Substitutions in an antibody Fv directed at a GIY-YIG domain-containing protein

The binder covers a largely helical surface, with adjoining loops, on a GIY-YIG domain-containing protein from the Terrabacteria group. This surface mixes aliphatic side chains with charged ones, most of them acidic. All structures and binding effects described here are computed predictions, not experimental findings.

Target sequence: MNDQVRRKELRAQYKQTHPEAGVYRIINHENSKVLLSSSPNLASVRNRLAFAKSTNSPGALDQRLRDDIRRFGIDAFSLEILEVLETKPEMTPAEIRDDLAVLEELWRERQDPLLLY

Starting Fv: VH: DVQLQESGPSLVKPSQTLSLTCSVTGDSITSGLWSWIRKFPGNRLEYMGYVYHRGIKYYNPSLKSRISITRDTSKNQYYLDLNSVTTEDTATYYCANLNKGYWGQGTLVTVSA VL: DIVLTQSPATLSVTPGNSVSLSCRASQSVGRILHWYQQKSHESPRLLIKYASTLESGIPSRFSGSGSGTDFTLSINSVETEDFGMYFCQQAFSLLRTFGGGTKLEIK

In silico complex, binder last:
């Protein structure tokens, strides 16, 4: 009972301090190409794209997108979260990275390879 | 030669839990996504979810509160548990690996009082 | 959810003639659209993946086309073994969805 309450409190604290991890793609709607990637911090990815759009600049976005951002404009691009990785407080950063890499590989098999950046 | 075979009860009463087993031979369930899919009367297919590496899993949001998909790698099996069934859960249940094109033969589960 | 609408619901054809089956998505799925065949009392069989890539062992009379929201499965010179149900399925989103199916039957 006390251990169960303590574990619940630790999980809640962990979620407050650790953003969601997952697999995402950034879609260029002008040519249907996608950048497939993963991040231990999906909120950071959202913030980088929002910042790039507000400044009309590639900013800290992946270098593979740079030429097409110049060609088609940043407004042609959108972010899609594909899958959130469930993490637990006992997982190490290395385990999270490894699981993200596996999920990203599985999502790569679900993409048209001719349309990947 | 890869084979997937569903097993479990063919008749389940409303409010009970439907429990199925998928036995896989010829490939390891530690490799790839292992799914459950059901076909309702009238041929409508519904993707239910998967289990994957280190027990990573995904569930169809329409079933999220009722569904559990688990695995036992030592037996090379994975499982479906669907809680609180109603007659609307009557369907043919398939285990599958869609990426590799593997499907079991399907098992009809009828939910009836 | 991405809804896939297949038409027609039933297609009657004399063997030897050609047919086309339609699948329309409620939003773009790029080319991440697959076609399955299911005959009575059998498991689904993958025919085409990525809109147009024919699976190994599938006869060349089957072909697929389309991208975005509109997709077509074509069968050139239908054979008696081709009768059954045909489903499209998208894997563009996390939740895979299937179309309602087209029944191909002898005329």
């Amino acid at each position: 009972m006390n251990d169960q309450v303590r574990r619940k409190e630790l999980r809640a604290q962990y979620k407050q301090t650790h953003p969601e991890a997952g697999v995402y793609r950034i879609i260029n709607h002008e040519n249907s190409k996608v950048l497939l990637s993963s991040s231990p911090n999906l909120a950071s990815v959202r913030n980088r794209l929002a910042f790039a759009k507000s400044t009309n600049s590639p900013g800290a976005l992946d270098q593979r997108l740079r030429d097409d951002i110049r060609r088609f404009g940043i407004d042609a691009f959108s972010l899609e979260i594909l899958e959130v990785l469930e993490t637990k407080p006992e997982m190490t950063p290395a385990e999270i990275r490894d699981d993200l890499a596996v999920l990203e590989e599985l999502w790569r098999e679900r993409q048209d390879p001719l349309l990947l950046y | 030669d890869v084979q997937l075979q569903e097993s479990g009860p063919s008749l389940v009463k409303p409010s009970q839990t439907l429990s199925l087993t998928c036995s896989v031979t010829g490939d390891s369930i530690t490799s790839g996504l292992w799914s459950w899919i059901r076909k309702f009367p009238g041929n409508r297919l519904e993707y239910m979810g998967y289990v994957y590496h280190r027990g990573i899993k995904y569930y169809n949001p329409s079933l999220k509160s009722r569904i559990s998909i688990t695995r036992d790698t030592s037996k090379n099996q994975y499982y479906l548990d669907l809680n609180s069934v109603t007659t609307e859960d009557t369907a043919t249940y398939y285990c599958a690996n869609l990426n590799k094109g593997y499907w079991g033969q399907g098992t009809l589960v009828t939910v009836s009082a | 959810d991405i809804v896939l609408t297949q038409s027609p619901a039933t297609l009657s054809v004399t063997p030897g003639n050609s047919v086309s089956l339609s699948c329309r998505a409620s939003q773009s799925v790029g080319r991440i659209l697959h076609w399955y065949q299911q005959k009575s009392h059998e498991s689904p069989r993958l025919l085409i993946k990525y809109a147009s890539t024919l699976e190994s062992g599938i006869p060349s009379r089957f072909s697929g086309s389309g991208s975005g929201t509109d997709f077509t499965l074509s069968i050139n010179s239908v054979e008696t073994e081709d009768f059954g149900m045909y489903f499209c399925q998208q894997a563009f989103s996390l939740l895979r969805t299937f179309g309602g199916g087209t029944k191909l039957e002898i005329k």

Numbering is sequential along each chain. Binder residues are marked VH or VL, and unmarked residues belong to the target. Each mutant is compared with the parent sequence, meaning the best design so far.

1. VH I56V shortens a CDR-H2 side chain that rests against target Leu85, Asp99 and Leu103. In this mutant, the predicted hold on the target is about the same, and the parent sequence is kept. Valine only grazes those residues, which suggests that the extra carbon of isoleucine contributes little.

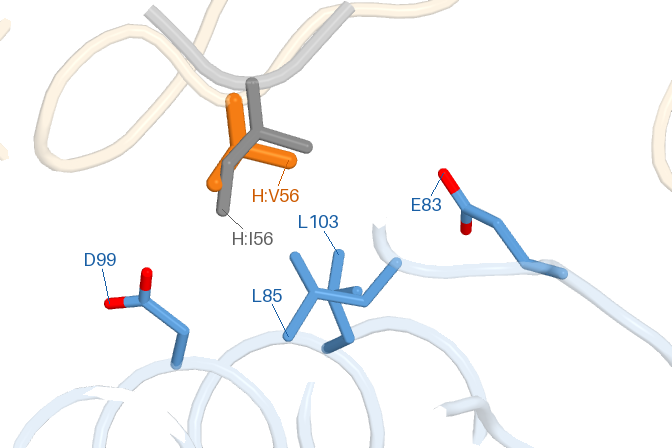
VH I56V, with the old side chain in gray, the new one in orange, and target Glu83, Leu85, Asp99 and Leu103 in blue. Throughout, dashed lines are the polar contacts of just the one model drawn; only those that persist from model to model count as bonds in the text.

2. VH Y52F/K57H is combined with VL R31K. VH Tyr52 lies against Val102, Leu103 and Leu106, VH Lys57 has no persistent contact, and VL Arg31 forms a salt bridge with Asp112. The predicted outcome is a less stable complex, and the substitutions are dropped. The mutant cannot be placed reliably on the target, and this comparison does not single out a cause.

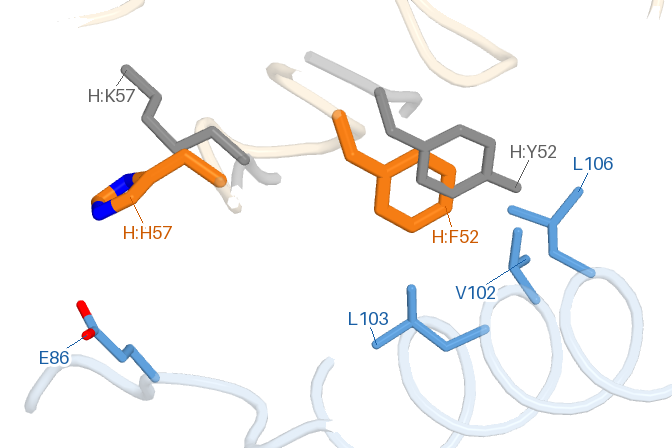
VH Y52F/K57H beside target Glu86, Val102, Leu103 and Leu106.

3. VH L33F/I56V is combined with VL Y50V. VH Leu33 contacts Leu106, VH Ile56 meets Leu85, Asp99 and Leu103, and VL Tyr50 hydrogen-bonds to the Glu109 backbone. The mutant is expected to bind worse, and its contacts are uncertain. Since VH I56V alone is tolerated, the cost probably involves added bulk at VH 33, loss of the ring at VL 50, or both.

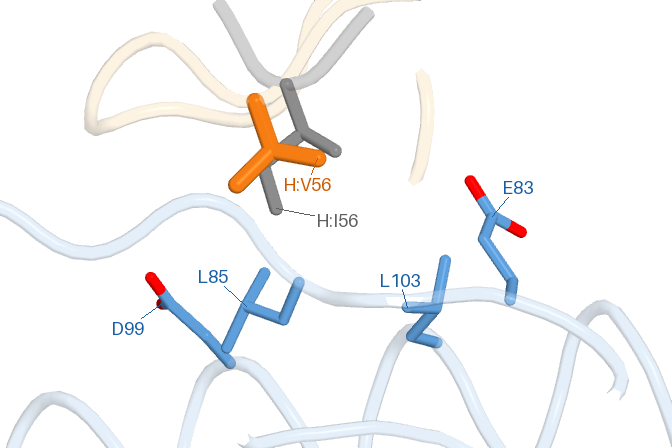
VH I56V among target Glu83, Leu85, Asp99 and Leu103.

4. VL R31L replaces the CDR-L1 arginine that lies against Asp112 and pairs with its charge. The prediction is a worse binder, with no well-defined binding geometry. Leucine cannot form a salt bridge, so the acidic group is probably left without a partner.

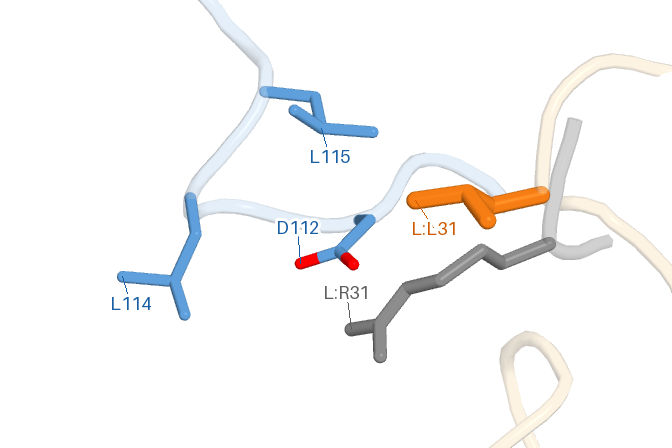
VL R31L near target Asp112, Leu114 and Leu115.

5. VL R31K exchanges the same partner of Asp112 for another basic residue. Against the parent sequence, it is predicted to give a poorer binder, and no dependable arrangement emerges. Positive charge alone appears insufficient: arginine reaches farther than lysine, and its flat guanidinium group can engage both oxygens of a carboxylate.

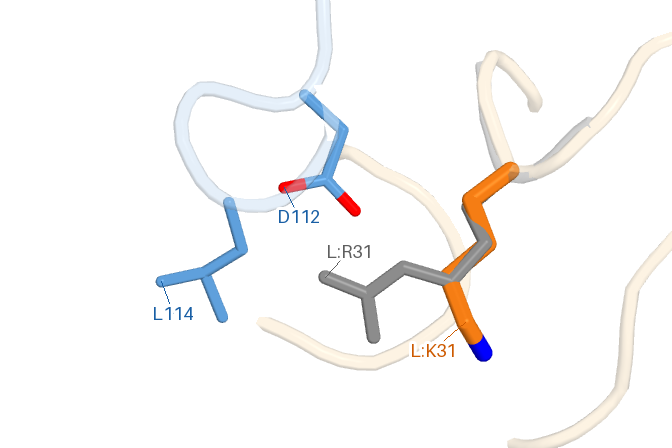
VL R31K overlaid on the parent pose, with target Asp112 and Leu114.

6. VH H53S removes a CDR-H2 imidazole ring that sits against Val102. In this mutant, the modelled hold on the target is stronger, and it becomes the parent sequence. Serine makes only marginal contact with Asp99, which does not explain the gain. A smaller residue may let the Fv settle differently along the helix.

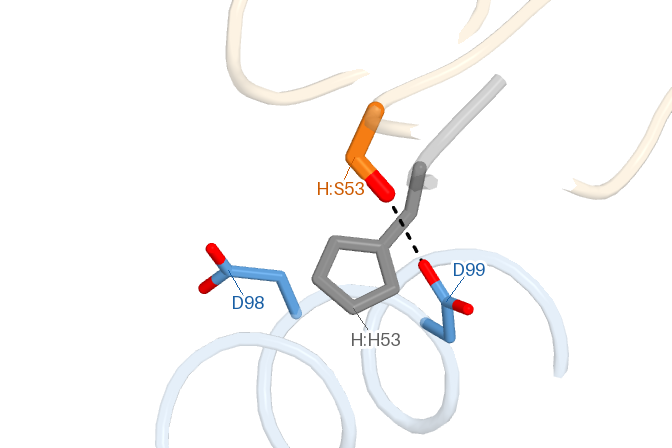
VH H53S with target Asp98 and Asp99, the earlier binder overlaid on the new pose.

7. VL R31Y puts an aromatic residue in place of the arginine paired with Asp112. The computed outcome is a large destabilization of the complex, and arginine stays. The new contacts are unresolved, but loss of the salt bridge, perhaps compounded by a bulky ring, is a plausible cause.

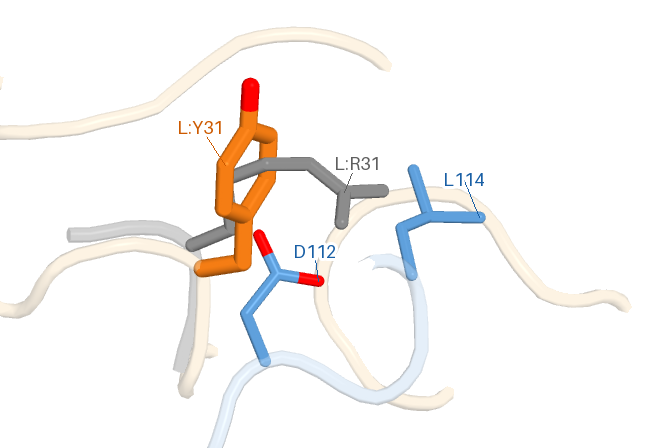
VL R31Y overlaid on the parent pose, with target Asp112 and Leu114.

8. VL Y50F removes the hydroxyl from a CDR-L2 tyrosine that hydrogen-bonds to the Glu109 backbone and rests on Glu109 and Pro113. The mutant is predicted to bind about equally well and is not adopted. Phenylalanine lies against Arg110, Gln111 and Asp112, while VL Arg31 loses its packing with Asp112 and VL Ile32 with Gln111. The new ring contacts may offset these losses and the missing hydrogen bond.

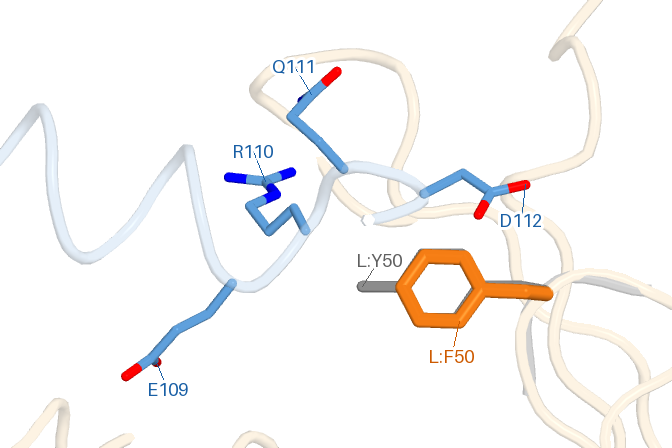
VL Y50F with target Glu109, Arg110, Gln111 and Asp112, the earlier binder overlaid on the new pose.

9. VL I32D/L94Y/R96S alters residues around the end of the target helix. VL Ile32 contacts Arg110, Gln111 and Asp112, VL Leu94 meets Arg110, and VL Arg96 forms a salt bridge with Glu109. The prediction is a far worse binder, with no reliable placement. Removing a positive charge near Glu109 and adding a negative one near Asp112 are both likely to be unfavorable, although the effects are not separated.

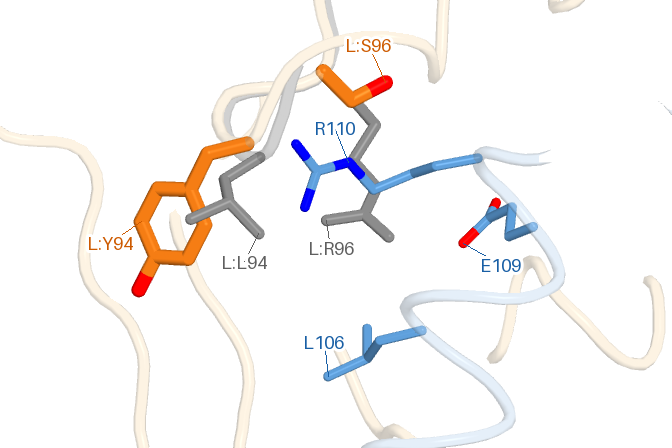
VL L94Y/R96S overlaid on the parent pose, with target Leu106, Glu109 and Arg110.

10. VL Y50S puts a small hydroxyl side chain in place of the tyrosine contacting Glu109 and Pro113. Against the parent sequence, the mutant is predicted to bind more poorly, and its position on the target is uncertain. Given the tolerance for phenylalanine, the ring seems to matter more here than a hydroxyl.

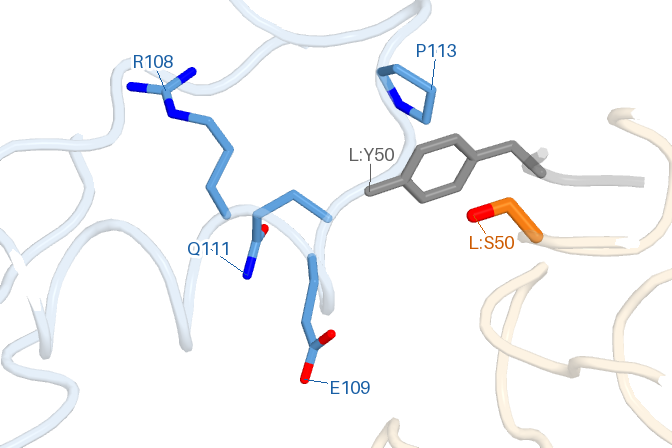
VL Y50S beside target Arg108, Glu109, Gln111 and Pro113.

11. VH L98R/N99S, in CDR-H3, is combined with VL L94S. VH Leu98 has no persistent contact, VH Asn99 brushes Glu105 and Glu109, and VL Leu94 rests against Arg110. In this mutant, the predicted hold on the target is much stronger, and all three substitutions enter the parent sequence. VH Arg98 lies along Leu106 and forms a salt bridge with Glu109, while VH Ser99 only grazes Glu109 and VL Ser94 only grazes Arg110. Arginine suits a site where a nonpolar residue adjoins an acid, but its share of the gain is not isolated.

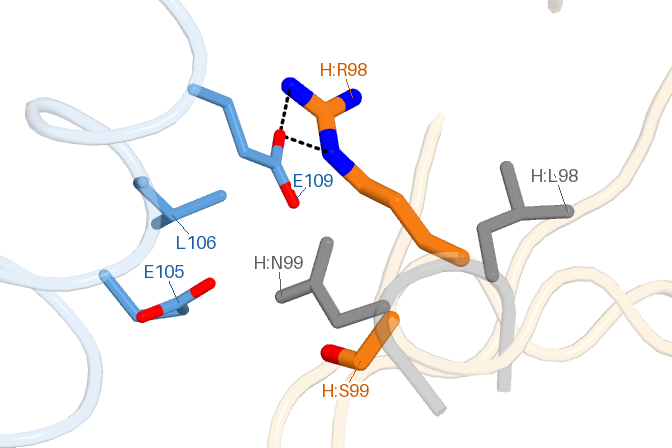
VH L98R/N99S with target Glu105, Leu106 and Glu109.

12. VH L33V is combined with VL I32T/R96L. VH Leu33 contacts Leu106, VL Ile32 spans Arg110 to Asp112, and VL Arg96 pairs with Glu109. The modelled outcome is a much less stable complex, and the substitutions are dropped. No trustworthy geometry results; reduced nonpolar packing and the lost charge pair could each contribute.

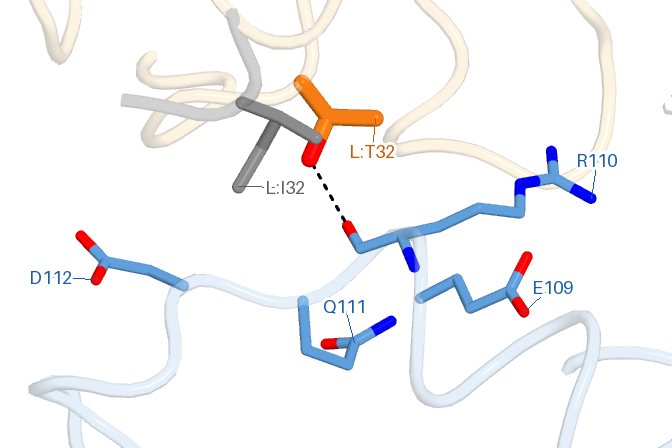
VL I32T near target Glu109, Arg110, Gln111 and Asp112.

13. VL S94L restores the original CDR-L3 leucine where serine lightly contacts Arg110. The mutant is expected to bind about equally well, so serine stays. Leucine also makes only slight contact with Arg110, which suggests that the gain in mutant 11 comes mainly from VH L98R/N99S.

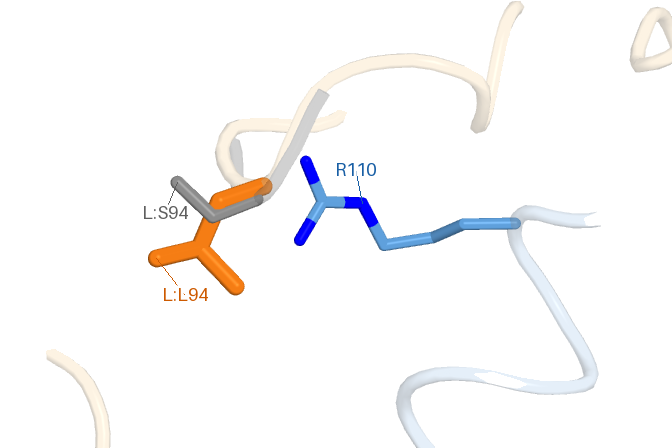
VL S94L beside target Arg110.

14. VL R31I replaces the arginine that now lies against Leu114 as well as pairing with Asp112. The prediction is a worse binder. Isoleucine still touches Asp112, but the salt bridge and the Leu114 contact disappear, and VL Ile32 loses its packing with Asp112. Nonpolar contact apparently cannot replace the guanidinium interaction.

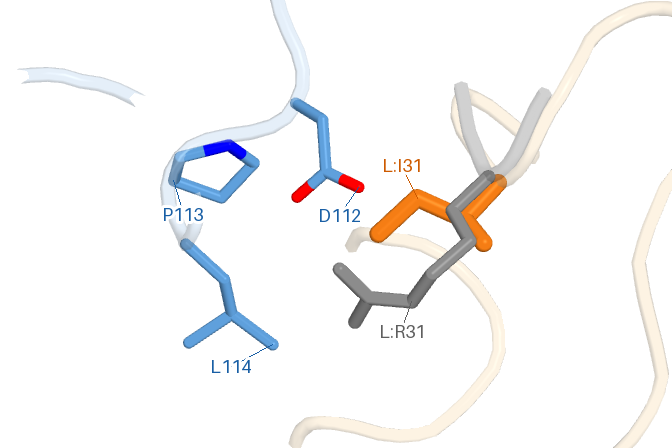
VL R31I with target Asp112, Pro113 and Leu114.

15. VL F92Y adds a hydroxyl to a CDR-L3 residue whose backbone hydrogen-bonds to Arg110. Against the parent sequence, predicted binding is essentially unchanged, and phenylalanine stays. Tyrosine keeps the same bond, as is reasonable for an interaction made by the main chain.

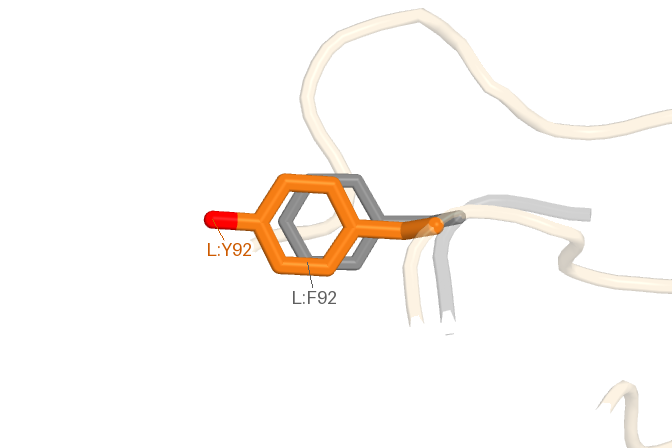
VL F92Y, with no target residue close enough to be drawn.

16. VH Y52F is combined with VL R31K/S94L. VH Tyr52 contacts Val102, VL Arg31 engages Asp112 and Leu114, and VL Ser94 grazes Arg110. In this mutant, the computed hold on the target is weaker. VH Phe52 meets Asp99 and Val102, VH Ser53 gains a hydrogen bond to Asp99, and VL Leu94 remains marginal, but VL Lys31 scarcely reaches Asp112. The lost salt bridge is the likeliest cause, since VL R31K alone is also unfavorable in mutant 5.

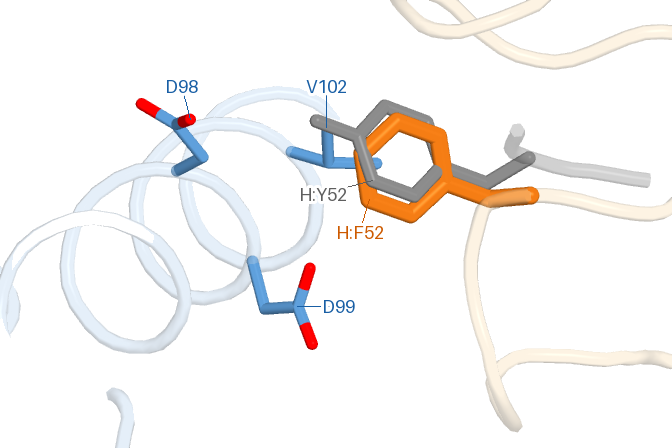
VH Y52F near target Asp98, Asp99 and Val102.

17. VH G55M adds a side chain at a CDR-H2 glycine that has no consistent target contact. The predicted outcome is a more stable complex, and the substitution is carried forward. Methionine lies against the loop residues Glu86, Lys88 and Met91. VH Ser53 gains a hydrogen bond to Asp99, while VH Arg54 loses contact with Glu95 and moves its salt bridge from Asp99 to Glu90. The long, flexible side chain probably helps by extending the interface onto this loop, although the neighboring rearrangements may also contribute.

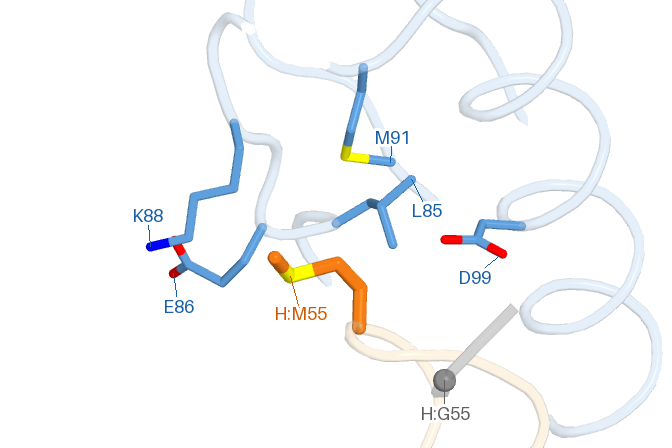
VH G55M with target Leu85, Glu86, Lys88, Met91 and Asp99, the earlier binder overlaid on the new pose.

The best design overall is mutant 17, which carries VH H53S/G55M/L98R/N99S and VL L94S. It is predicted to bind far better than the starting Fv, and its interface is modelled with confidence.

Final Fv: VH: DVQLQESGPSLVKPSQTLSLTCSVTGDSITSGLWSWIRKFPGNRLEYMGYVYSRMIKYYNPSLKSRISITRDTSKNQYYLDLNSVTTEDTATYYCANRSKGYWGQGTLVTVSA VL: DIVLTQSPATLSVTPGNSVSLSCRASQSVGRILHWYQQKSHESPRLLIKYASTLESGIPSRFSGSGSGTDFTLSINSVETEDFGMYFCQQAFSSLRTFGGGTKLEIK

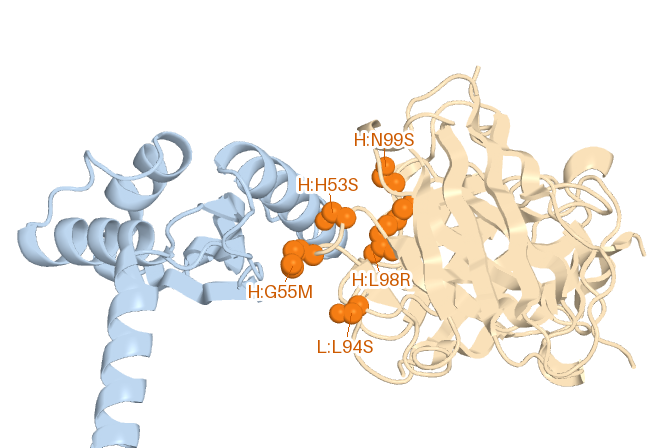
The whole final complex, with the target in pale blue, the binder in pale orange, and side chains that differ from the start as orange spheres.

The predictions favor a binder that meets this target's acidic residues with arginine. The evidence is clearest for VL Arg31 opposite Asp112, where lysine, leucine, isoleucine and tyrosine all weaken predicted binding. VH Arg98 and VL Arg96 both pair with Glu109, although their support comes from combined substitutions. Nonpolar and aromatic side chains at VH 33, 50, 52 and 56 cover Val102, Leu103 and Leu106 on the helix. Nearby, the models favor a small polar serine at VH 53 and a methionine at VH 55 that reaches the adjoining loop. At the other end of the site, they favor an aromatic ring at VL 50 and retain VL Ile32 against Arg110 to Asp112.

There is latitude for valine at VH 56, tyrosine at VL 92 and either serine or leucine at VL 94. The predictions argue against replacing VL Arg31, removing the ring at VL 50, or combining a polar residue at VL 32 with the loss of VL Arg96.